# Nanobody mutations against DNA polymerase III subunit beta

Target, DNA polymerase III subunit beta: MLHGDKERELEIKAMLRRQLQKAGPMLLGHKVFLFGSRAMGDAGPRSDFDVGVFGGEPLPLRDYFAIEDMLDALPTLYKIDWVDFNRVSPEFREWAMKQIEFLYE

Starting nanobody, numbered sequentially along the chain: EVQLVESGGGLVQAGGSLRLSCAASGSFSSDRTLRWYRQAPGKQRELVASINSYGIPLYVDSVKGRFTISRDNAENTLYLQMNSLKPEDTAVYYCWDYYSDYGRRAYWGQGTQVTVSS

All structures and binding outcomes here are computed predictions, and none has been measured.

## Step 1: Thr33→Glu/Arg104→Asn

Thr33→Glu/Arg104→Asn scores far below the starting design, which remains the baseline. In that design, binder Thr33 in CDR1 hydrogen-bonds to target Glu68, and Arg104 in CDR3 bonds to the backbone of target Asp72. The variant has no reliable predicted pose. A glutamate facing Glu68 probably brings charge repulsion, and asparagine may be too short to replace arginine.

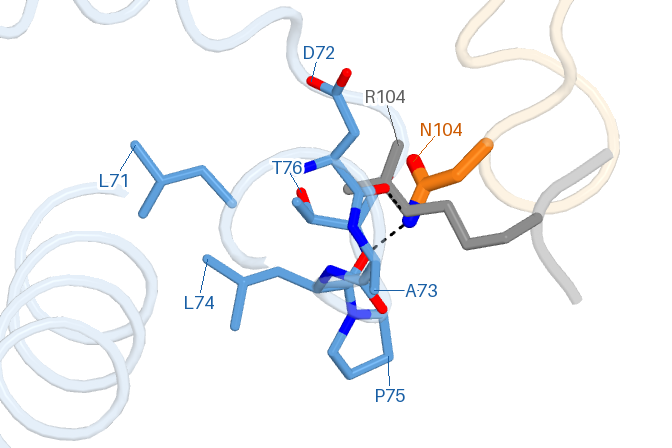
Arg104→Asn, with the old side chain in gray, the new one in orange and target residues Leu71 to Thr76 in blue. Throughout, dashed lines are the polar contacts of just the one model drawn; the discussion ignores those that don't recur across predictions.

## Step 2: Tyr54→His/Tyr102→Thr

Tyr54→His/Tyr102→Thr is predicted to be severely damaging. The baseline's Tyr54, in CDR2, sits against target Phe35, Val83 and Phe92, while its Tyr102, in CDR3, rests on target Pro75 and Thr76. Both replacements offer less nonpolar surface, which may be why the variant cannot be placed with confidence.

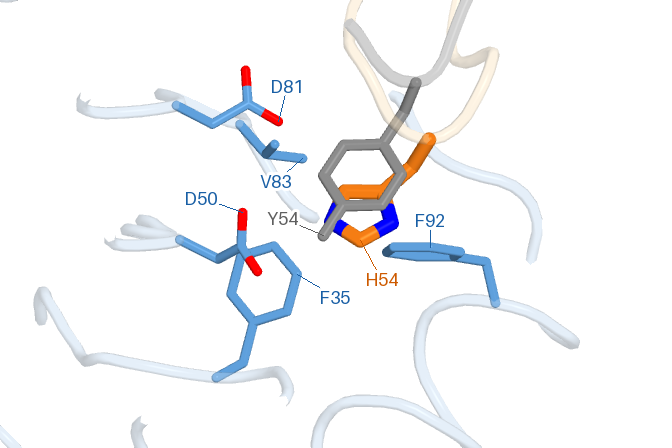
Tyr54→His among target Phe35, Asp50, Asp81, Val83 and Phe92.

## Step 3: Ser53→Trp/Leu58→Glu

The CDR2 pair Ser53→Trp/Leu58→Glu is computed to be highly unfavorable. Binder Ser53 hydrogen-bonds to target Asp81, and Leu58 lies against target Tyr64, Phe65 and Arg87. No dependable complex emerges. Added bulk at 53, a charge beside aromatic rings at 58, or both could be responsible.

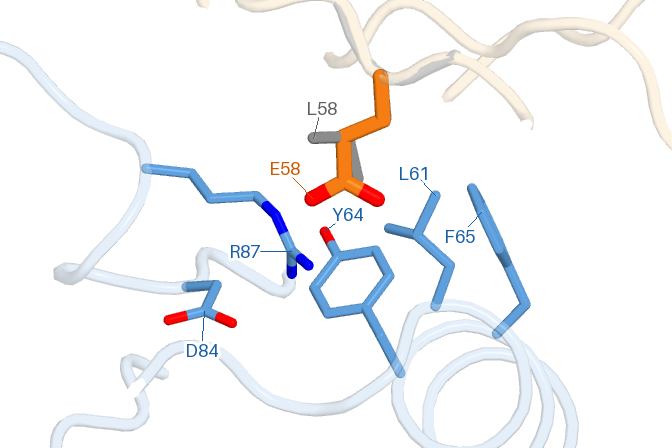
Leu58→Glu, overlaid on the baseline pose, near target Tyr64, Phe65 and Arg87.

## Step 4: Arg35→Tyr/Ile56→Leu

With Arg35→Tyr/Ile56→Leu, the design scores far below the baseline. Binder Arg35 in CDR1 forms salt bridges with Glu68 and Asp69 on a target helix, whereas Ile56 in CDR2 only grazes target Val83, Arg87 and Val88. The new contacts are uncertain, but tyrosine cannot supply the positive charge that suits this acidic patch. The leucine may also contribute.

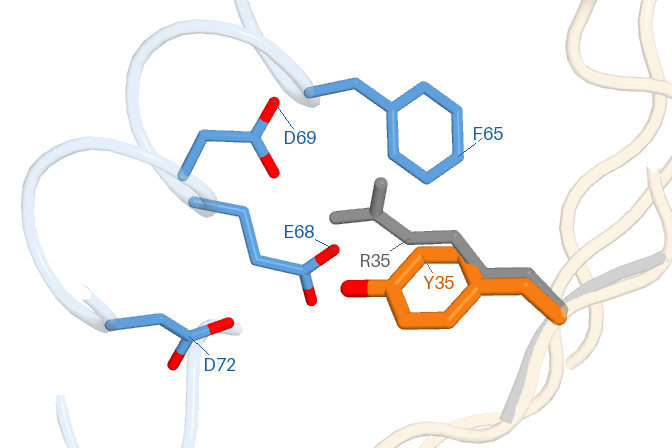
Arg35→Tyr, overlaid on the baseline pose, facing target Phe65, Glu68, Asp69 and Asp72.

## Step 5: Asn52→Ser

Asn52→Ser alone is predicted to be very damaging. This CDR2 asparagine makes only marginal contact with target Trp82 and Val83, yet serine leaves the binder without a convincing pose. The contacts do not explain the loss, though asparagine may help shape the loop.

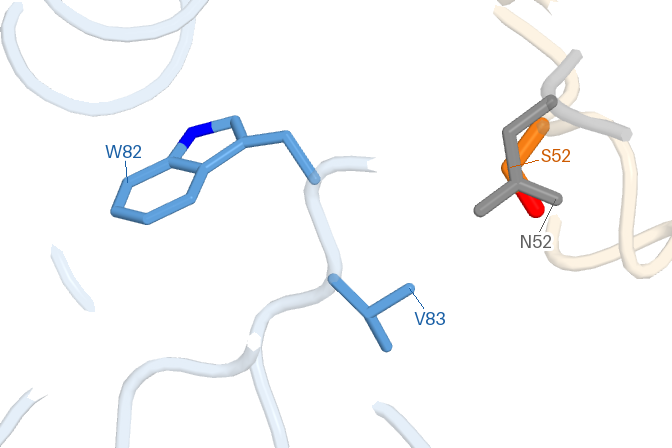
Asn52→Ser beside target Trp82 and Val83.

## Step 6: Arg35→Ile/Leu58→Glu

Arg35→Ile/Leu58→Glu is computed to be strongly unfavorable. Isoleucine cannot keep the salt bridges to target Glu68 and Asp69, and glutamate replaces a nonpolar partner of target Tyr64 and Phe65. The pose is unresolved. Both mutations make the binder more negative, a likely mismatch with this acidic helix.

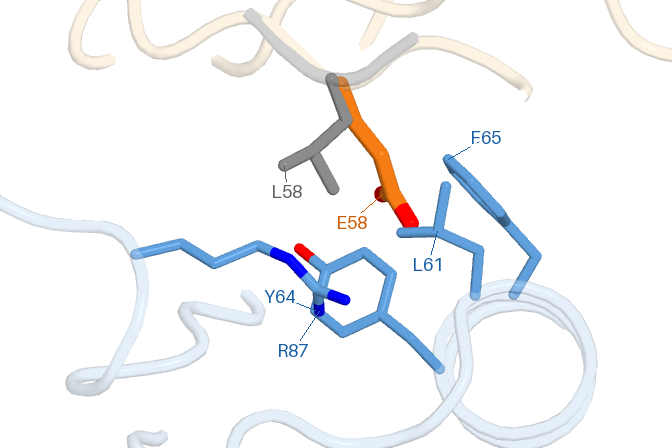
Leu58→Glu, superimposed on the baseline pose, with target Leu61, Tyr64, Phe65 and Arg87.

## Step 7: Ser53→Trp

On its own, Ser53→Trp scores far below the baseline. The binder loses the small hydroxyl that bonds to target Asp81, and no trustworthy pose remains. An indole probably does not fit this polar spot. This mutation would suffice to explain step 3, so the separate cost of Leu58→Glu is unknown.

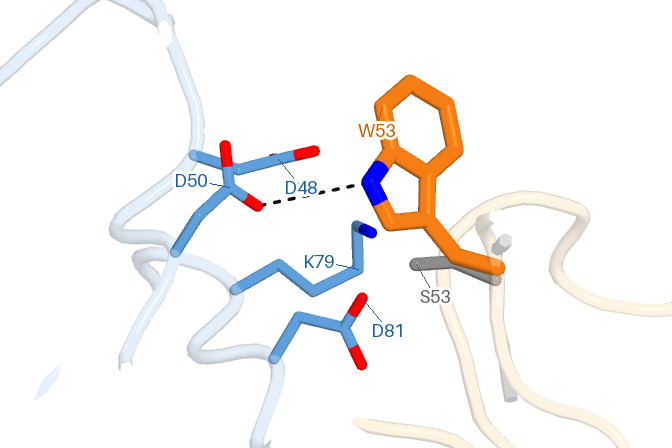
Ser53→Trp near target Asp48, Asp50, Lys79 and Asp81.

## Step 8: Ser50→Tyr/Arg104→Val

The prediction for Ser50→Tyr/Arg104→Val is highly unfavorable. Binder Ser50 in CDR2 sits against target Phe65, where a tyrosine ring may be crowded. Valine at 104 has no side-chain donor for the backbone of target Asp72. Either could account for the lack of a settled pose.

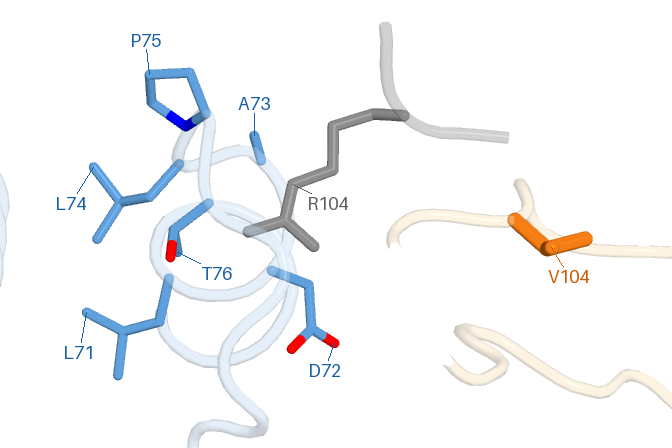
Arg104→Val, overlaid on the baseline pose, along target Leu71 to Thr76.

## Step 9: Tyr54→Phe

Tyr54→Phe is predicted to be advantageous and becomes the baseline. The ring keeps its contacts with target Phe35, Asp50, Asp81, Val83 and Phe92, giving up the hydrogen bond to Asp50. Elsewhere, binder Tyr102 gains contact with target Leu77. The site seems to favor a nonpolar ring, perhaps because the hydroxyl's bond does not repay the cost of removing it from water.

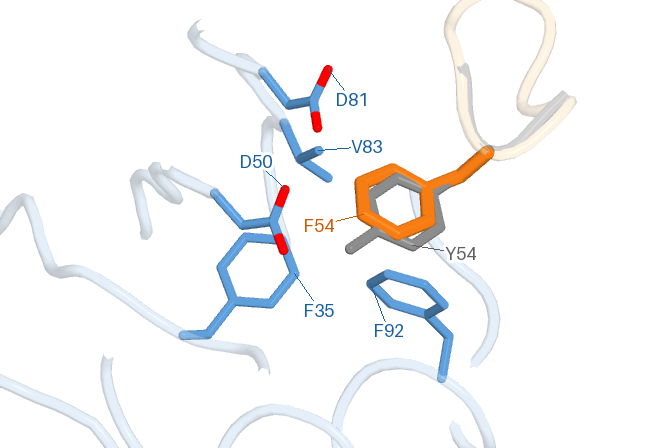
Tyr54→Phe among target Phe35, Asp50, Asp81, Val83 and Phe92.

## Step 10: Ser50→Asp/Ser53→Asn

Ser50→Asp/Ser53→Asn scores far below the new baseline. The binder's serines touch target Phe65 and bond to target Asp81, respectively, but their replacements cannot be located reliably. Aspartate may bury a charge against the ring, and asparagine, though polar, may be too long to reproduce the bond.

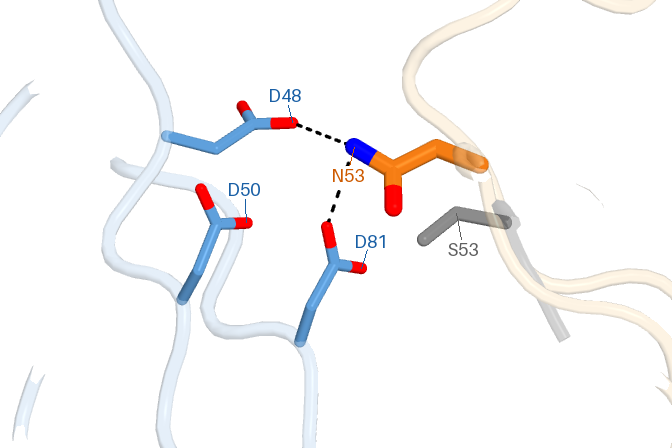
Ser53→Asn near target Asp48, Asp50 and Asp81.

## Step 11: Arg35→Leu/Asn52→Leu

Arg35→Leu/Asn52→Leu is predicted to be severely damaging, with no clear binding pose. Baseline Arg35 now touches target Phe65 as well as pairing with Glu68 and Asp69, and leucine could imitate only the nonpolar contact. Since binder Asn52 is sensitive by itself, the loss cannot be assigned to the missing charge alone.

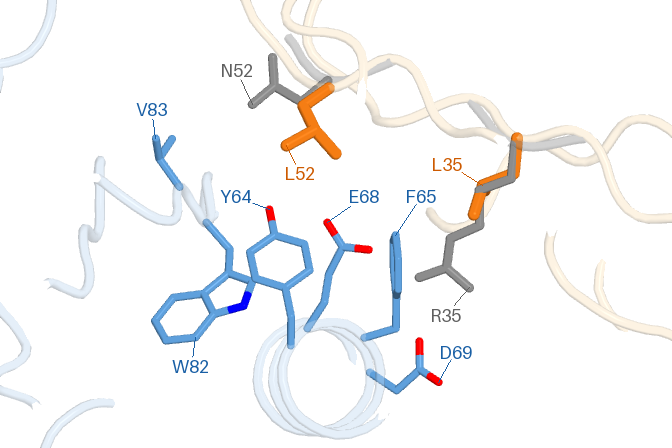
Arg35→Leu/Asn52→Leu, superimposed on the baseline pose, with target Phe65, Glu68, Asp69, Trp82 and Val83.

## Step 12: Ser50→Leu/Asp101→Asn

Together, Ser50→Leu/Asp101→Asn are computed to be very unfavorable, and the complex is poorly defined. Binder Asp101 in CDR3 has no consistent target contact, so crowding of target Phe65 by the leucine is the simpler explanation. An effect on CDR3's shape remains possible.

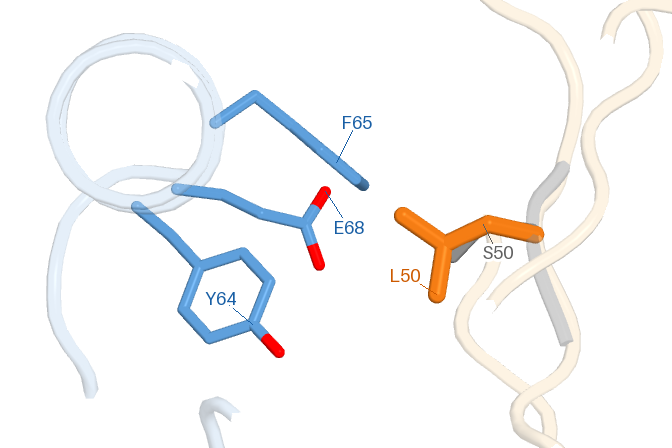
Ser50→Leu, overlaid on the baseline pose, beside target Tyr64, Phe65 and Glu68.

## Step 13: Ile56→Met/Arg104→Trp

The Ile56→Met/Arg104→Trp variant scores far below the baseline. Beforehand, binder Ile56 leans on target Phe92, and Arg104 bonds to the backbone of target Asp72 and Leu74. No credible pose follows. Rigid tryptophan probably cannot reproduce those bonds, and flexible methionine may fit less snugly than isoleucine.

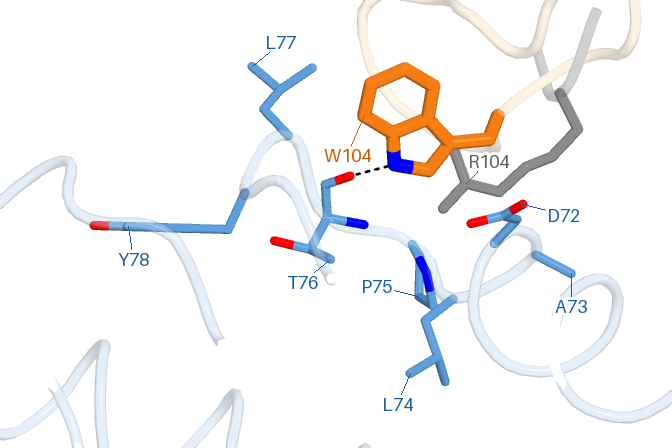
Arg104→Trp along target Asp72 to Tyr78.

## Step 14: Ser50→Trp/Leu58→Ile

Ser50→Trp/Leu58→Ile is predicted to be highly damaging. Both original binder residues contact target Phe65, and the variant's placement is uncertain. Crowding at 50 would fit the earlier losses there, although isoleucine's different branching could also disturb the fit against target Tyr64 and Arg87.

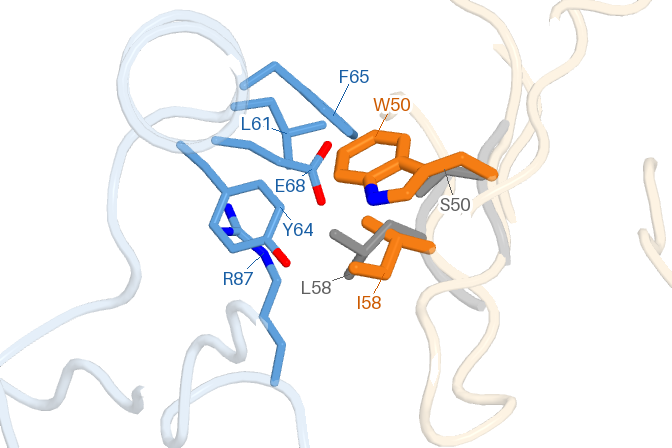
Ser50→Trp/Leu58→Ile, superimposed on the baseline pose, with target Tyr64, Phe65, Glu68 and Arg87.

## Step 15: Thr33→Asn/Tyr98→Phe

Thr33→Asn/Tyr98→Phe scores above the baseline, and both mutations are carried forward. Binder Asn33 keeps the hydrogen bond to target Glu68 and adds close contact with it. In CDR3, Phe98 still rests on target Asp72 but loses tyrosine's bond to its backbone. Binder Tyr102 also loses contact with target Leu77. A closer fit at 33 may outweigh these losses, but neither mutation is tested alone.

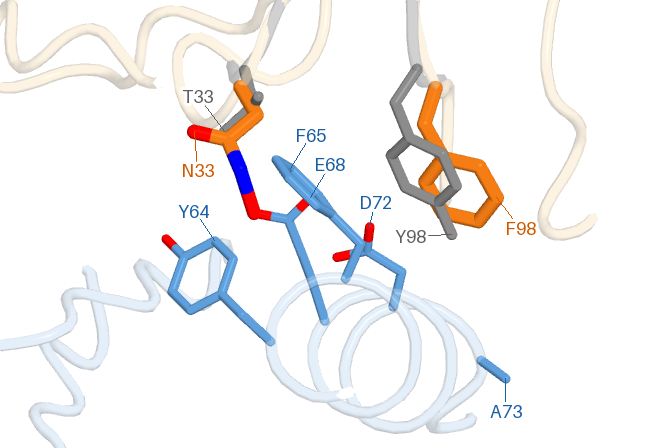
Thr33→Asn/Tyr98→Phe facing target Phe65, Glu68, Asp72 and Ala73.

## Step 16: Ser100→Asn/Arg104→Lys

The CDR3 pair Ser100→Asn/Arg104→Lys is computed to be favorable and joins the baseline. By now, the old residues only brush the target. Binder Asn100 settles against target Leu77 and hydrogen-bonds to the backbone of Leu77 and Tyr78. Binder Lys104 bonds to the backbone of target Asp72, Leu74 and Thr76, where its compact charged tip plausibly suits the carbonyls exposed at the helix's end. Either mutation, or both, may supply the gain.

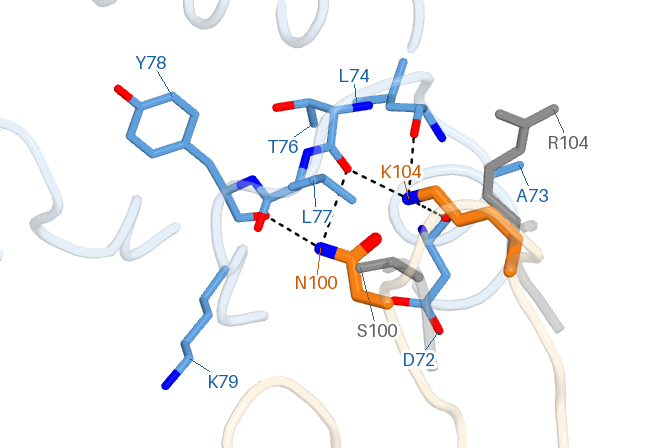
Ser100→Asn/Arg104→Lys with target Asp72, Leu74, Thr76, Leu77 and Tyr78.

## Step 17: Asp31→Ser/Arg32→Asn

Asp31→Ser/Arg32→Asn, in CDR1, is predicted to be advantageous and is kept. Binder Ser31 retains little of aspartate's contact with target Lys79. Binder Asn32 hydrogen-bonds to target Asp72, replacing arginine's salt bridge there and dropping its bond to the backbone of target Ile80. These contacts become sparser, so they do not explain the gain.

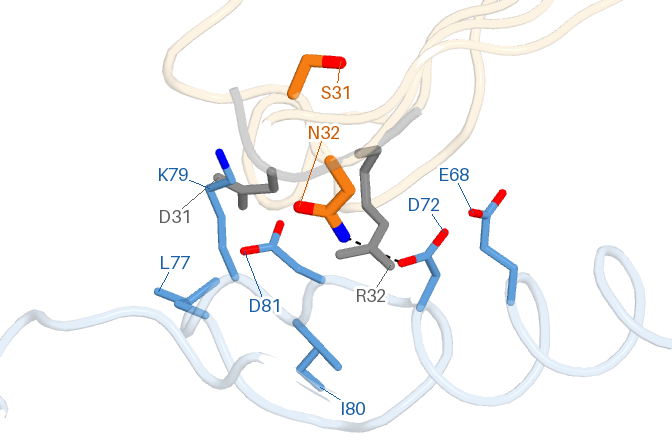
Asp31→Ser/Arg32→Asn near target Asp72, Lys79 and Ile80.

## The resulting design

The best design combines Asp31→Ser/Arg32→Asn/Thr33→Asn/Tyr54→Phe/Tyr98→Phe/Ser100→Asn/Arg104→Lys. It scores far above the start and has a confidently predicted interface, in which binder Asn33 bonds to target Asp72 as well as Glu68.

Final sequence: EVQLVESGGGLVQAGGSLRLSCAASGSFSSSNNLRWYRQAPGKQRELVASINSFGIPLYVDSVKGRFTISRDNAENTLYLQMNSLKPEDTAVYYCWDFYNDYGKRAYWGQGTQVTVSS

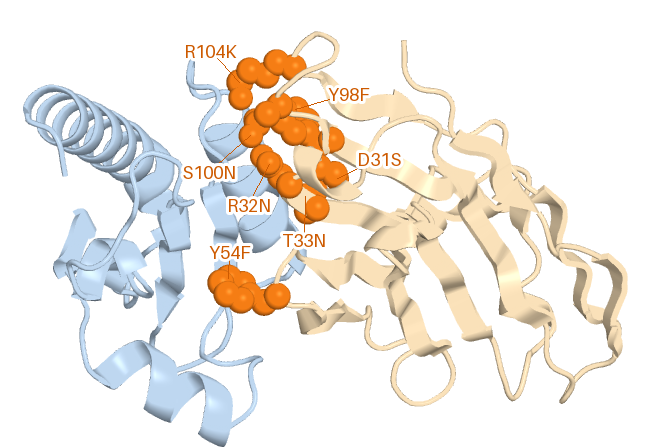
The final complex, with the target in pale blue, the binder in pale orange and the mutated side chains as orange spheres.

## What this target wants from a binder

The predictions favor nonpolar CDR2 side chains on the target's aromatic patches: phenylalanine at 54 against target Phe35, Val83 and Phe92, isoleucine at 56 against Val88 and Phe92, and leucine at 58 against Tyr64 and Phe65. The binder's framework Leu47 also covers Phe65.

Along the acidic helix, they favor binder Arg35 paired with target Glu68 and Asp69, neutral hydrogen-bonding asparagines at 32 and 33, and a ring at 98 against target Asp72. Binder Asn100 and Lys104 suit the exposed backbone at the helix's end and in the following loop.

They also favor keeping binder Ser50, Asn52 and Ser53. The clearest mutations to avoid are Asn52→Ser and Ser53→Trp, each predicted to be very damaging alone. Paired mutations give less certain warnings against enlarging binder position 50, removing Arg35, placing acids at 33 or 58, and losing the long, positively charged side chain at 104.